A lysine on one of the target's helices stands out in this site: the starting antibody meets it with a salt bridge, a backbone hydrogen bond and hydrophobic packing all at once. The target is a CYTH domain protein from Jeotgalicoccus, and the binder is an Fv. Nothing here is measured, as all structures and outcomes come from a prediction model.

Target: MFEKEIEFKNLLTENEYGKIQNDHFPRVKPMHLTNYYIDNDELQLIGNLLMLRIRVEDSRQLMTVKIPDEQHVVYEYSGVTDISLTEGVRIDEESIPENIREQLTKRGIPVNNLAIQGSLITERLEKPSHSGLLVLDKSSYLGTADYELEFEAPDVGTGKSEFAQILNKYGIVRREEIVKSARFYNLLKQQKGVN

Starting Fv: VH: EVQLVQSGAEVKKPGESLKISCKGSGYPFFNIVIGWVRQMPGKGLEWMGIINLQLSKIRYSPSFQGQVTISADKSITTAYLQWSSLKASDTAMYYCARTSSGSYSWTFMLWGQGTLVTVSS VL: DIVMTQTPLSSPVTLGQPASISCRSSQSLDDKNGSTSLSWLQQRPGQPPRLLIYEELFRASGVPDRFSGSGAGTDFTLKISRVEAEDVGVYYCMQSRRHTQTFGGGTKVEIK

Modelled complex:
């Protein structure tokens, strides 16, 4: 499966998250998402700004690779898998969906040394807003938590303008986008004392 | 706090070599893309090139290709700018800057304090 | 390379009055998806540059709301709604649409 995503992201303080949740997501039941991140020992996927994960939904495993294009645009290739989710377990390259394997191989990334690096749990609230989908995330990983506002838009031009309006309405300072996988791997590296 | 700290001012003679440094601290591991910018006395800003520390990928401005060497040591989160033979016309302030993470935005989000290089006889 | 042309070269302004700086690119800075790769930098006297505005309209962290960016395609504007003494300096536009990035020539803002 292939999808094109257009999204804008902004990290939040805990206070900002609480206020947004109370004011704009009252009584919405959160989704719980568990993401298992996959990379090789050299971290060649995240080093090339690629994100490879398995997300578990209703006993189904969906593997996804996210490939950035131009700013705010991400291509997603997905396939159903049935793989051991144990940390450190090597991924059998034949169990990787063909569409994903093709994308990694054409970028010169070896597919025979991939392994589960760990997991990140997200509590997600969603609602329609403006022309797109407003997403409020609390993510927990490696003994910490952080908070993020996302806006999924049908196109970059109107999405950028609408996201700026949302941030202004909520009193949120625009912050540099740092994807969840990068935050995860940075903390993992710190905890292991690498470098 | 994320910072870029550059090496100190240099006074050199034409023909001498020089290597100046830009050290980052507090970085996310994957946001380490460092650019170099020249500002000649009384002049504007000139983009010299960039290095992605994770991938060791380098891109030079055509105006600076072959004139300088950009390099890095990712183990200490440091980028370098180097001349094999300085000219008086290399007298300038040199800045390093970090670009934003993610796609090809290349926006310089954070700037170093600058390194003044003076090349005179 | 994309040529960036700024006007005016110098903008003397009475304290508390607005200032407006134009930047024109030789090629469109919009990509096929509508993203615009235009930044504004401020360089105060004796200081390194700092980011003010990116993606043509987002203010960087710590930048006062009296600074705003607008524009599309090849024509962009930085506005300062009320110039303060700390706003004295040189302002640069920068494009990052191409891998070889380029700056405008700068606009000096000074108090009359």
């Amino acid at each position: 499966m292939f999808e094109k995503e257009i999204e804008f992201k902004n990290l939040l303080t805990e206070n900002e998250y609480g206020k947004i949740q109370n004011d704009h997501f009252p009584r919405v039941k959160p989704m719980h998402l568990t993401n298992y991140y996959i990379d090789n020992d050299e971290l060649q996927l995240i080093g090339n700004l690629l994100m490879l994960r398995i997300r578990v939904e209703d006993s189904r495993q969906l593997m996804t690779v996210k490939i950035p294009d131009e700013q705010h645009v991400v291509y997603e290739y997905s396939g159903v898998t049935d793989i051991s989710l144990t940390e450190g377990v090597r991924i059998d390259e034949e169990s990787i969906p063909e569409n994903i394997r093709e994308q990694l191989t054409k970028r010169g990334i070896p597919v025979n040394n991939l392994a589960i690096q760990g997991s990140l749990i997200t509590e997600r609230l969603e609602k329609p807003s403006h022309s797109g989908l407003l997403v409020l995330d609390k993510s927990s990983y490696l003994g910490t938590a952080d908070y993020e506002l996302e806006f999924e838009a049908p196109d970059v031009g109107t999405g950028k303008s609408e996201f700026a309006q949302i941030l202004n309405k909520y009193g949120i300072v625009r912050r540099e986008e740092i994807v969840k996988s990068a935050r995860f791997y940075n903390l993992l590296k710190q905890q292991k004392g690498v470098n | 706090e994320v910072q870029l700290v550059q090496s100190g001012a240099e006074v050199k003679k034409p023909g001498e070599s020089l290597k100046i440094s830009c050290k980052g601290s507090g970085y996310p591991f994957f946001n380490i893309v460092i650019g170099w910018v020249r500002q000649m006395p009384g002049k504007g800003l000139e983009w010299m090139g960039i290095i992605n520390l994770q991938l060791s990928k380098i891109r030079y401005s055509p105006s600076f290709q072959g004139q300088v060497t950009i390099s890095a040591d990712k183990s200490i989160t440091t980028a370098y700018l180097q001349w094999s033979s300085l000219k008086a016309s290399d007298t300038a302030m040199y800045y390093c800057a970090r670009t934003s993470s993610g796609s090809y935005s290349w926006t310089f989000m954070l700037w170093g304090q600058g390194t003044l290089v003076t090349v005179s006889s | 390379d994309i040529v960036m042309t700024q006007t005016p070269l110098s903008s003397p302004v009475t304290l508390g009055q607005p200032a407006s700086i134009s930047c024109r690119s030789s090629q469109s800075l919009d990509d096929k998806n509508g993203s615009t790769s235009l930044s504004w930098l401020q360089q105060r006297p004796g200081q390194p540059p700092r980011l003010l505005i990116y993606e043509e309209l987002f203010r960087a962290s710590g930048v006062p709301d009296r600074f705003s960016g607008s524009g599309a395609g090849t024509d962009f504007t930085l506005k300062i709604s009320r110039v303060e003494a700390e706003d004295v300096g040189v302002y640069y536009c920068m494009q990052s649409r191409r891998h070889t990035q380029t700056f405008g020539g700068g606009t000096k803002v000074e108090i009359k």

Numbering is sequential along each chain. Binder residues are marked heavy or light, and unmarked ones belong to the target. Light CDR2 surrounds that lysine, Lys160, heavy CDR3 holds Glu176, and heavy CDR1 and CDR2 lie around Ile46 and Gly47. Each step edits the template, the best design so far, and is compared with it.

## Step 1: light 31

Light D31N comes out far behind in the prediction. Light Asp31 sits against Glu70, so an amide should relieve charge repulsion, yet the model can no longer place the antibody reliably. That leaves no new contacts to explain the loss.

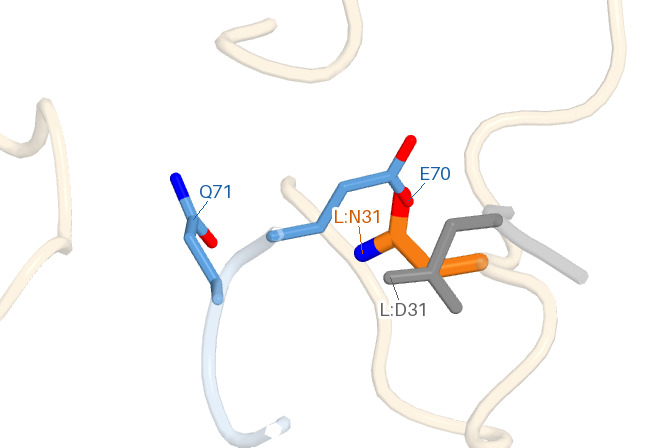
Light D31N near target Glu70 and Gln71, with the old side chain gray, the new one orange and the target blue. Only one of the repeated predictions is pictured each time, with dashes for its possible hydrogen bonds; the description keeps to bonds found in a majority of the models.

## Step 2: light 34 to 36

Light G34E + S35I + T36P gives a poorer predicted binder. These positions start with only glancing contacts. Light Ile35 now rests on Val156, light Pro36 makes a backbone hydrogen bond to Lys160, and light Glu34 finds no lasting partner. However, the antibody shifts, and light Asp31 and light Asn33 leave Glu70 and Val73, respectively. Losing glycine and adding proline may reshape the loop.

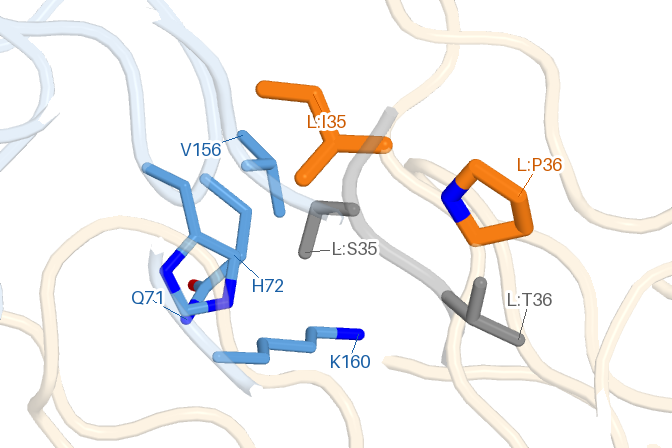
Light S35I + T36P with target Gln71, His72, Val156 and Lys160.

## Step 3: heavy 54

Heavy Q54F is expected to enhance affinity and becomes the template. The glutamine lies against Gly47, while the phenylalanine keeps that contact and also reaches Leu43. A flat ring probably suits the exposed backbone of a glycine with a greasy leucine beside it.

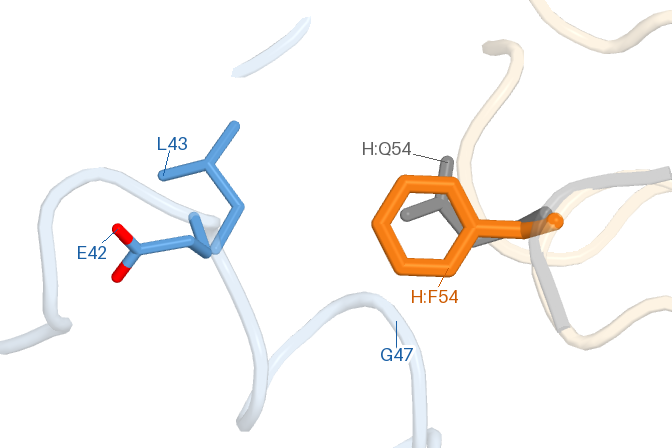
Heavy Q54F with target Glu42, Leu43 and Gly47.

## Step 4: heavy 30, light 58 and 61

With heavy F30Y + light F58N + light S61R, predicted affinity drops sharply. In the template, heavy Phe30 nestles among Leu43, Ile46, Tyr185 and Lys189, light Phe58 covers Lys160, Phe163, Ala164 and Arg174, and light Ser61 grazes Arg174. The variant has no dependable placement. Added polarity at either phenylalanine site, or an arginine facing Arg174, could be responsible.

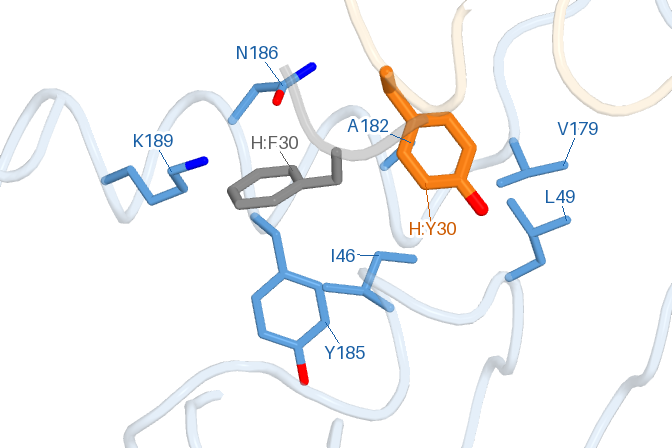
Heavy F30Y with target Ile46, Leu49, Ala182, Tyr185 and Lys189.

## Step 5: heavy 28, light 36

Heavy P28I + light T36I comes out level in the prediction, so the template stays. Heavy 28 trades packing against Ile178 and Asn186 for a backbone hydrogen bond to Asn186, plausibly an even exchange. Light 36 only brushes Lys160 either way.

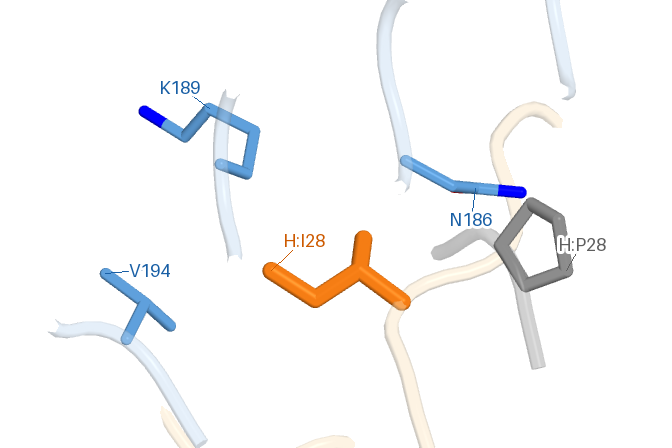
Heavy P28I near target Asn186, Lys189 and Val194, with the old binder overlaid on the new pose.

## Step 6: heavy 104

Heavy Y104F leaves predicted affinity about the same and is not kept. The ring stays on Pro68 and Asp69 but loses Leu49, while heavy Tyr27 picks up Ile178. The hydroxyl appears dispensable.

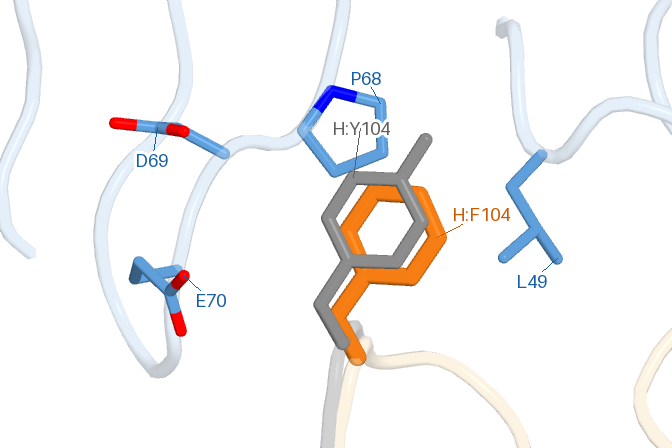
Heavy Y104F with target Leu49, Pro68, Asp69 and Glu70.

## Step 7: heavy 29 and 100

Heavy F29H + S100E makes a much poorer predicted binder. Heavy 29 swaps packing on Lys189 for a backbone hydrogen bond to Asn186, and light Tyr54 loses its hydrogen bond to Arg174. Heavy Glu100 lies against Glu176 as the serine does, but brings a like charge. Repulsion is a reasonable suspect, though the edits are not separated.

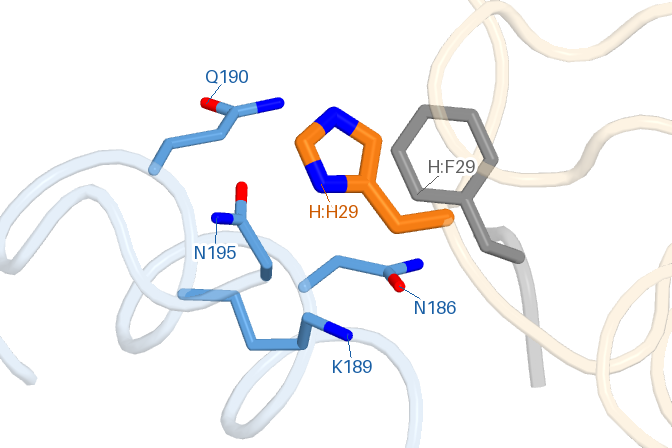
Heavy F29H with target Asn186, Lys189, Gln190 and Asn195.

## Step 8: light 60

Light A60V is expected to reduce affinity greatly. Both side chains merely skim Arg174, and light Ser35 even gains a hydrogen bond to Gln71. The contacts do not explain this result.

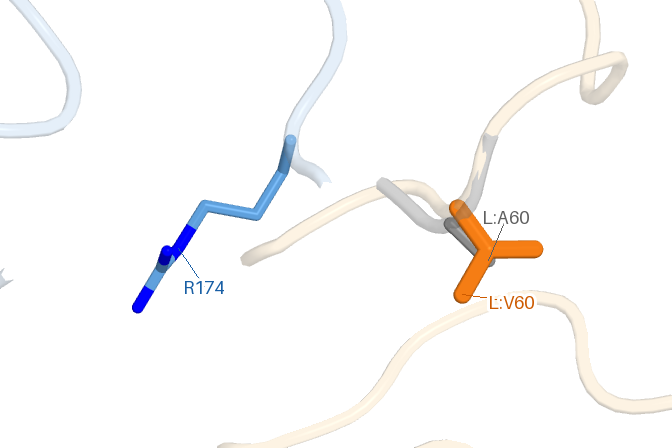
Light A60V beside target Arg174.

## Step 9: heavy 55 and 104

Heavy L55K + Y104G falls behind in the prediction. Heavy 55 moves from Gly47 to a hydrogen bond with Asn48, and heavy Phe30 exchanges Leu43 for Ala182. Glycine at heavy 104 gives up the ring's contacts with Leu49, Pro68 and most of that with Asp69. Less hydrophobic burial or a floppier CDR3 could outweigh the new bond.

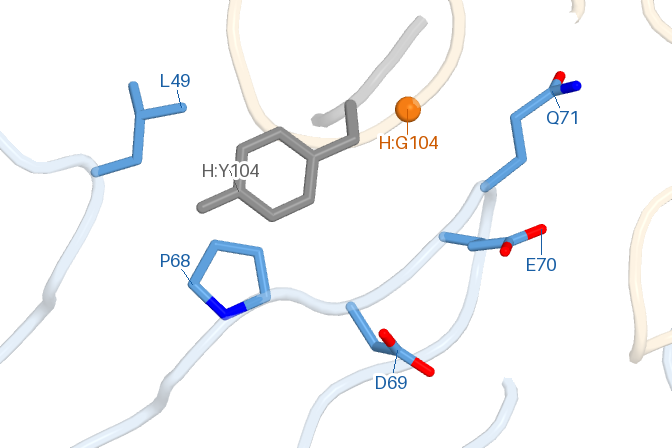
Heavy Y104G with target Leu49, Pro68, Asp69 and Gln71.

## Step 10: heavy 104, light 54

For heavy Y104L + light Y54T, the prediction is roughly a tie, and the template stands. Neither new residue holds onto the target, so the tyrosines' contacts around Pro68 and at Arg174 disappear. Heavy Phe108 meanwhile settles against Arg174, Arg175 and Glu176, which may compensate.

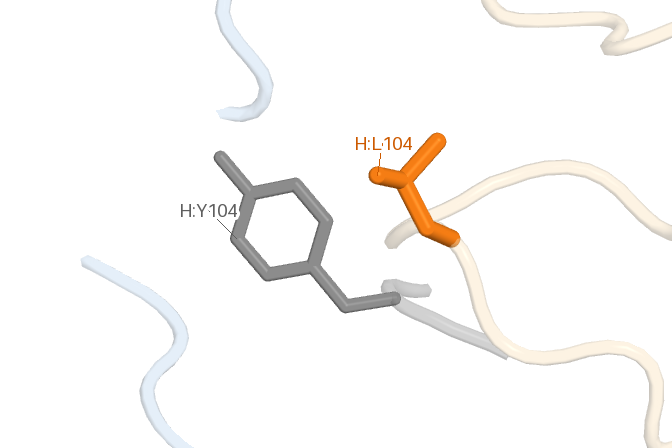
Heavy Y104L, with the old binder overlaid on the new pose and no target residue near enough to draw.

## Step 11: heavy 101, light 35 and 58

Heavy S101T + light S35N + light F58W brings no clear change in expected affinity and is set aside. The threonine adds a hydrogen bond to Glu176, the asparagine closes in on Gln71 and Val156, and the tryptophan extends to Phe8. These gains may be cancelled as heavy Ser100 lets go of Glu176 and light Tyr54 releases Arg174.

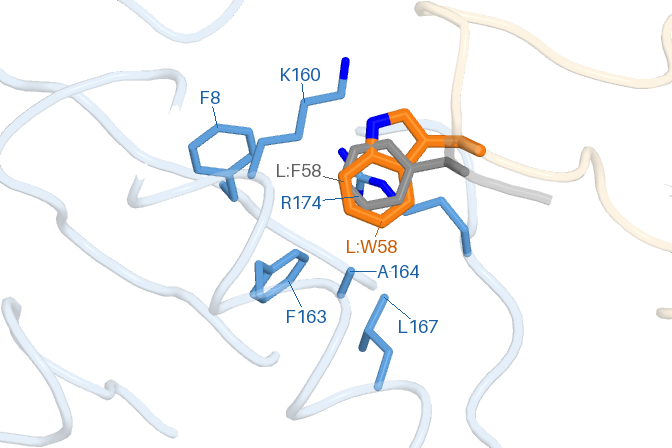
Light F58W with target Phe8, Lys160, Phe163, Ala164 and Arg174.

## Step 12: heavy 30

Heavy F30Y, now alone, is a poorer predicted binder. The ring keeps Ile46 but leaves Leu43, Tyr185 and Lys189 for Leu49 and Ala182, while heavy Phe29 takes up Leu43. The only chemical difference is a hydroxyl, which this largely nonpolar patch seems to accommodate badly.

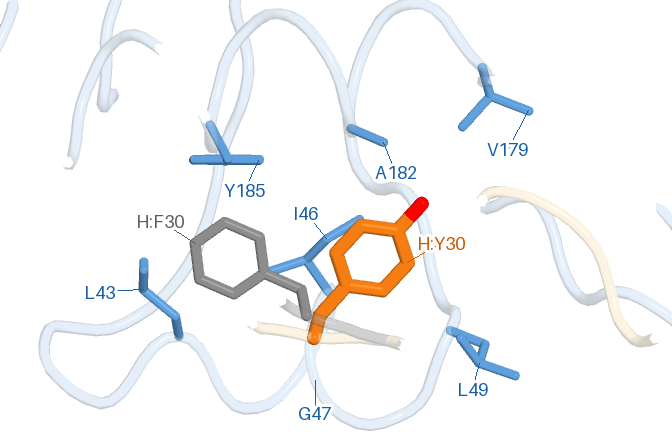
Heavy F30Y with target Leu43, Ile46, Leu49, Ala182 and Tyr185.

## Step 13: heavy 28, light 35

Heavy P28L + light S35N comes out ahead in the prediction, and both edits join the template. Where the serine hardly reaches the target, light Asn35 leans on Val156 and hydrogen bonds to Lys160, whose ammonium group suits an amide oxygen. Heavy Leu28 loses the proline's packing and just grazes Asn186. The contacts point to the asparagine, but it brings no net gain in step 11's combination, and removing the proline may matter too.

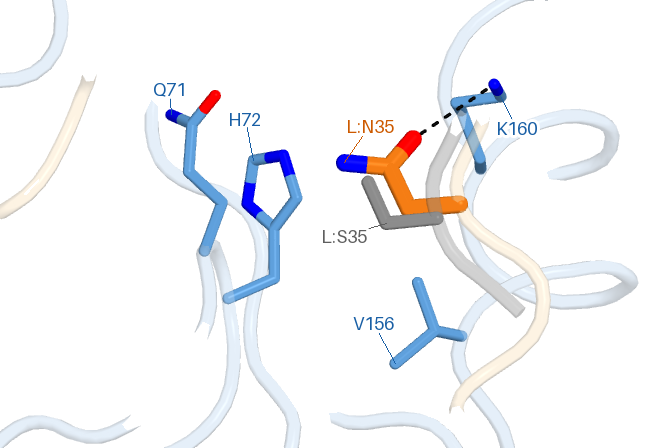
Light S35N with target Gln71, His72, Val156 and Lys160.

## Step 14: heavy 106, light 31 and 33

Heavy W106R + light D31N + light N33Y yields a better predicted binder and is carried forward. Light 33 loses its hydrogen bond to Lys4 but keeps Val73 and Val156, spreads onto Asp69 and Glu70, and hydrogen bonds to Asp69 and Tyr75. Light Asn31 removes a negative charge beside Glu70, and heavy Arg106, replacing a tryptophan with no stable contact, just reaches that acid. Heavy Gly102 also gains a backbone hydrogen bond with Val179.

Fuller packing and better charge matching probably help, though no edit can be credited alone. Light D31N does badly by itself in step 1, so its effect seems to depend on context.

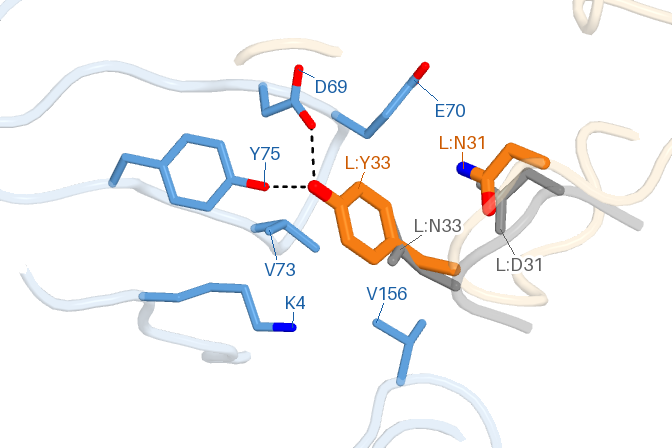
Light N33Y + D31N with target Lys4, Asp69, Glu70, Val73, Tyr75 and Val156.

## Step 15: heavy 101

Heavy S101T runs about even in the prediction and is not adopted. The hydrogen bond to Glu176 comes from the backbone and survives, which may explain the tolerance. Heavy Phe29 loses Asn195 and heavy Ser103 loses Glu177 at no evident cost.

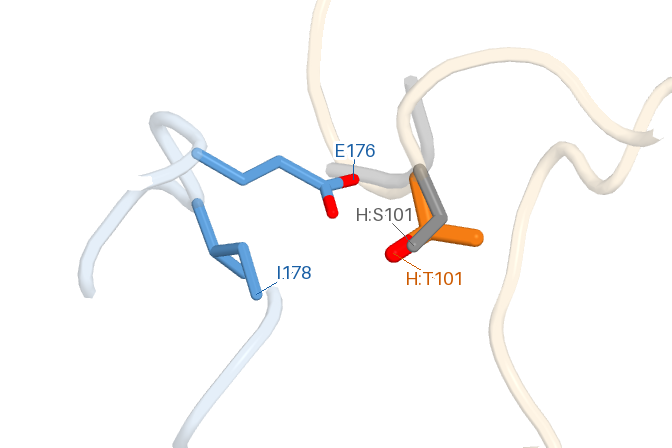
Heavy S101T with target Glu176 and Ile178.

## Step 16: heavy 100

After heavy S100G, expected affinity is essentially unchanged, and the template remains. The serine's hydrogen bond and packing with Glu176 go, as does the link from heavy Gly102 to Val179. These contacts appear optional, perhaps because heavy Arg98 and heavy Ser101 still hold Glu176.

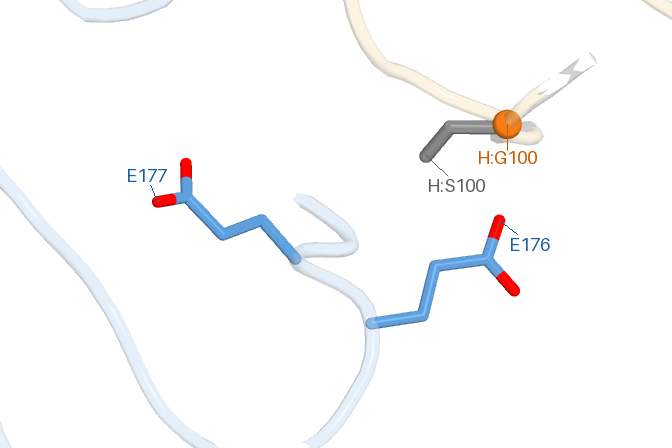
Heavy S100G with target Glu176 and Glu177.

## What the target wants

The best design is that of step 14, far ahead of the start in the prediction. It carries heavy P28L + Q54F + W106R and light D31N + N33Y + S35N.

Final Fv: VH: EVQLVQSGAEVKKPGESLKISCKGSGYLFFNIVIGWVRQMPGKGLEWMGIINLFLSKIRYSPSFQGQVTISADKSITTAYLQWSSLKASDTAMYYCARTSSGSYSRTFMLWGQGTLVTVSS VL: DIVMTQTPLSSPVTLGQPASISCRSSQSLDNKYGNTSLSWLQQRPGQPPRLLIYEELFRASGVPDRFSGSGAGTDFTLKISRVEAEDVGVYYCMQSRRHTQTFGGGTKVEIK

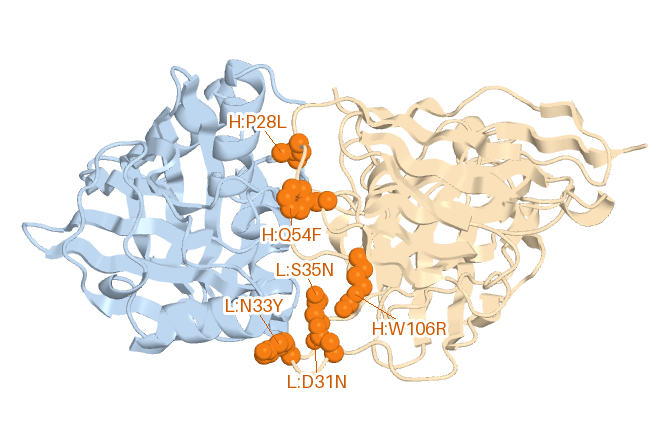
The whole final complex, with the target pale blue, the binder pale orange and side chains that differ from the start as orange spheres.

The predictions favor nonpolar aromatic rings over Leu43, Ile46 and Gly47, and single edits support phenylalanine at both heavy 30 and heavy 54. Around Lys160, the favored design keeps the light Glu56 salt bridge and the packing of light Leu57 and light Phe58, and adds an amide at light 35. Near Asp69 and Glu70, the predictions favor tyrosine at light 33, a neutral light 31 and arginine at heavy 106, taken as a set. Glu176 is held by the heavy 101 backbone and by heavy Arg98, which is never varied.

Heavy 104 tolerates phenylalanine, heavy 101 threonine and heavy 100 glycine. The predictions argue against tyrosine at heavy 30, valine at light 60 and light D31N alone. Less certainly, since these come bundled with other edits, they disfavor an acid at heavy 100, a small polar residue at light 58 and proline at light 36.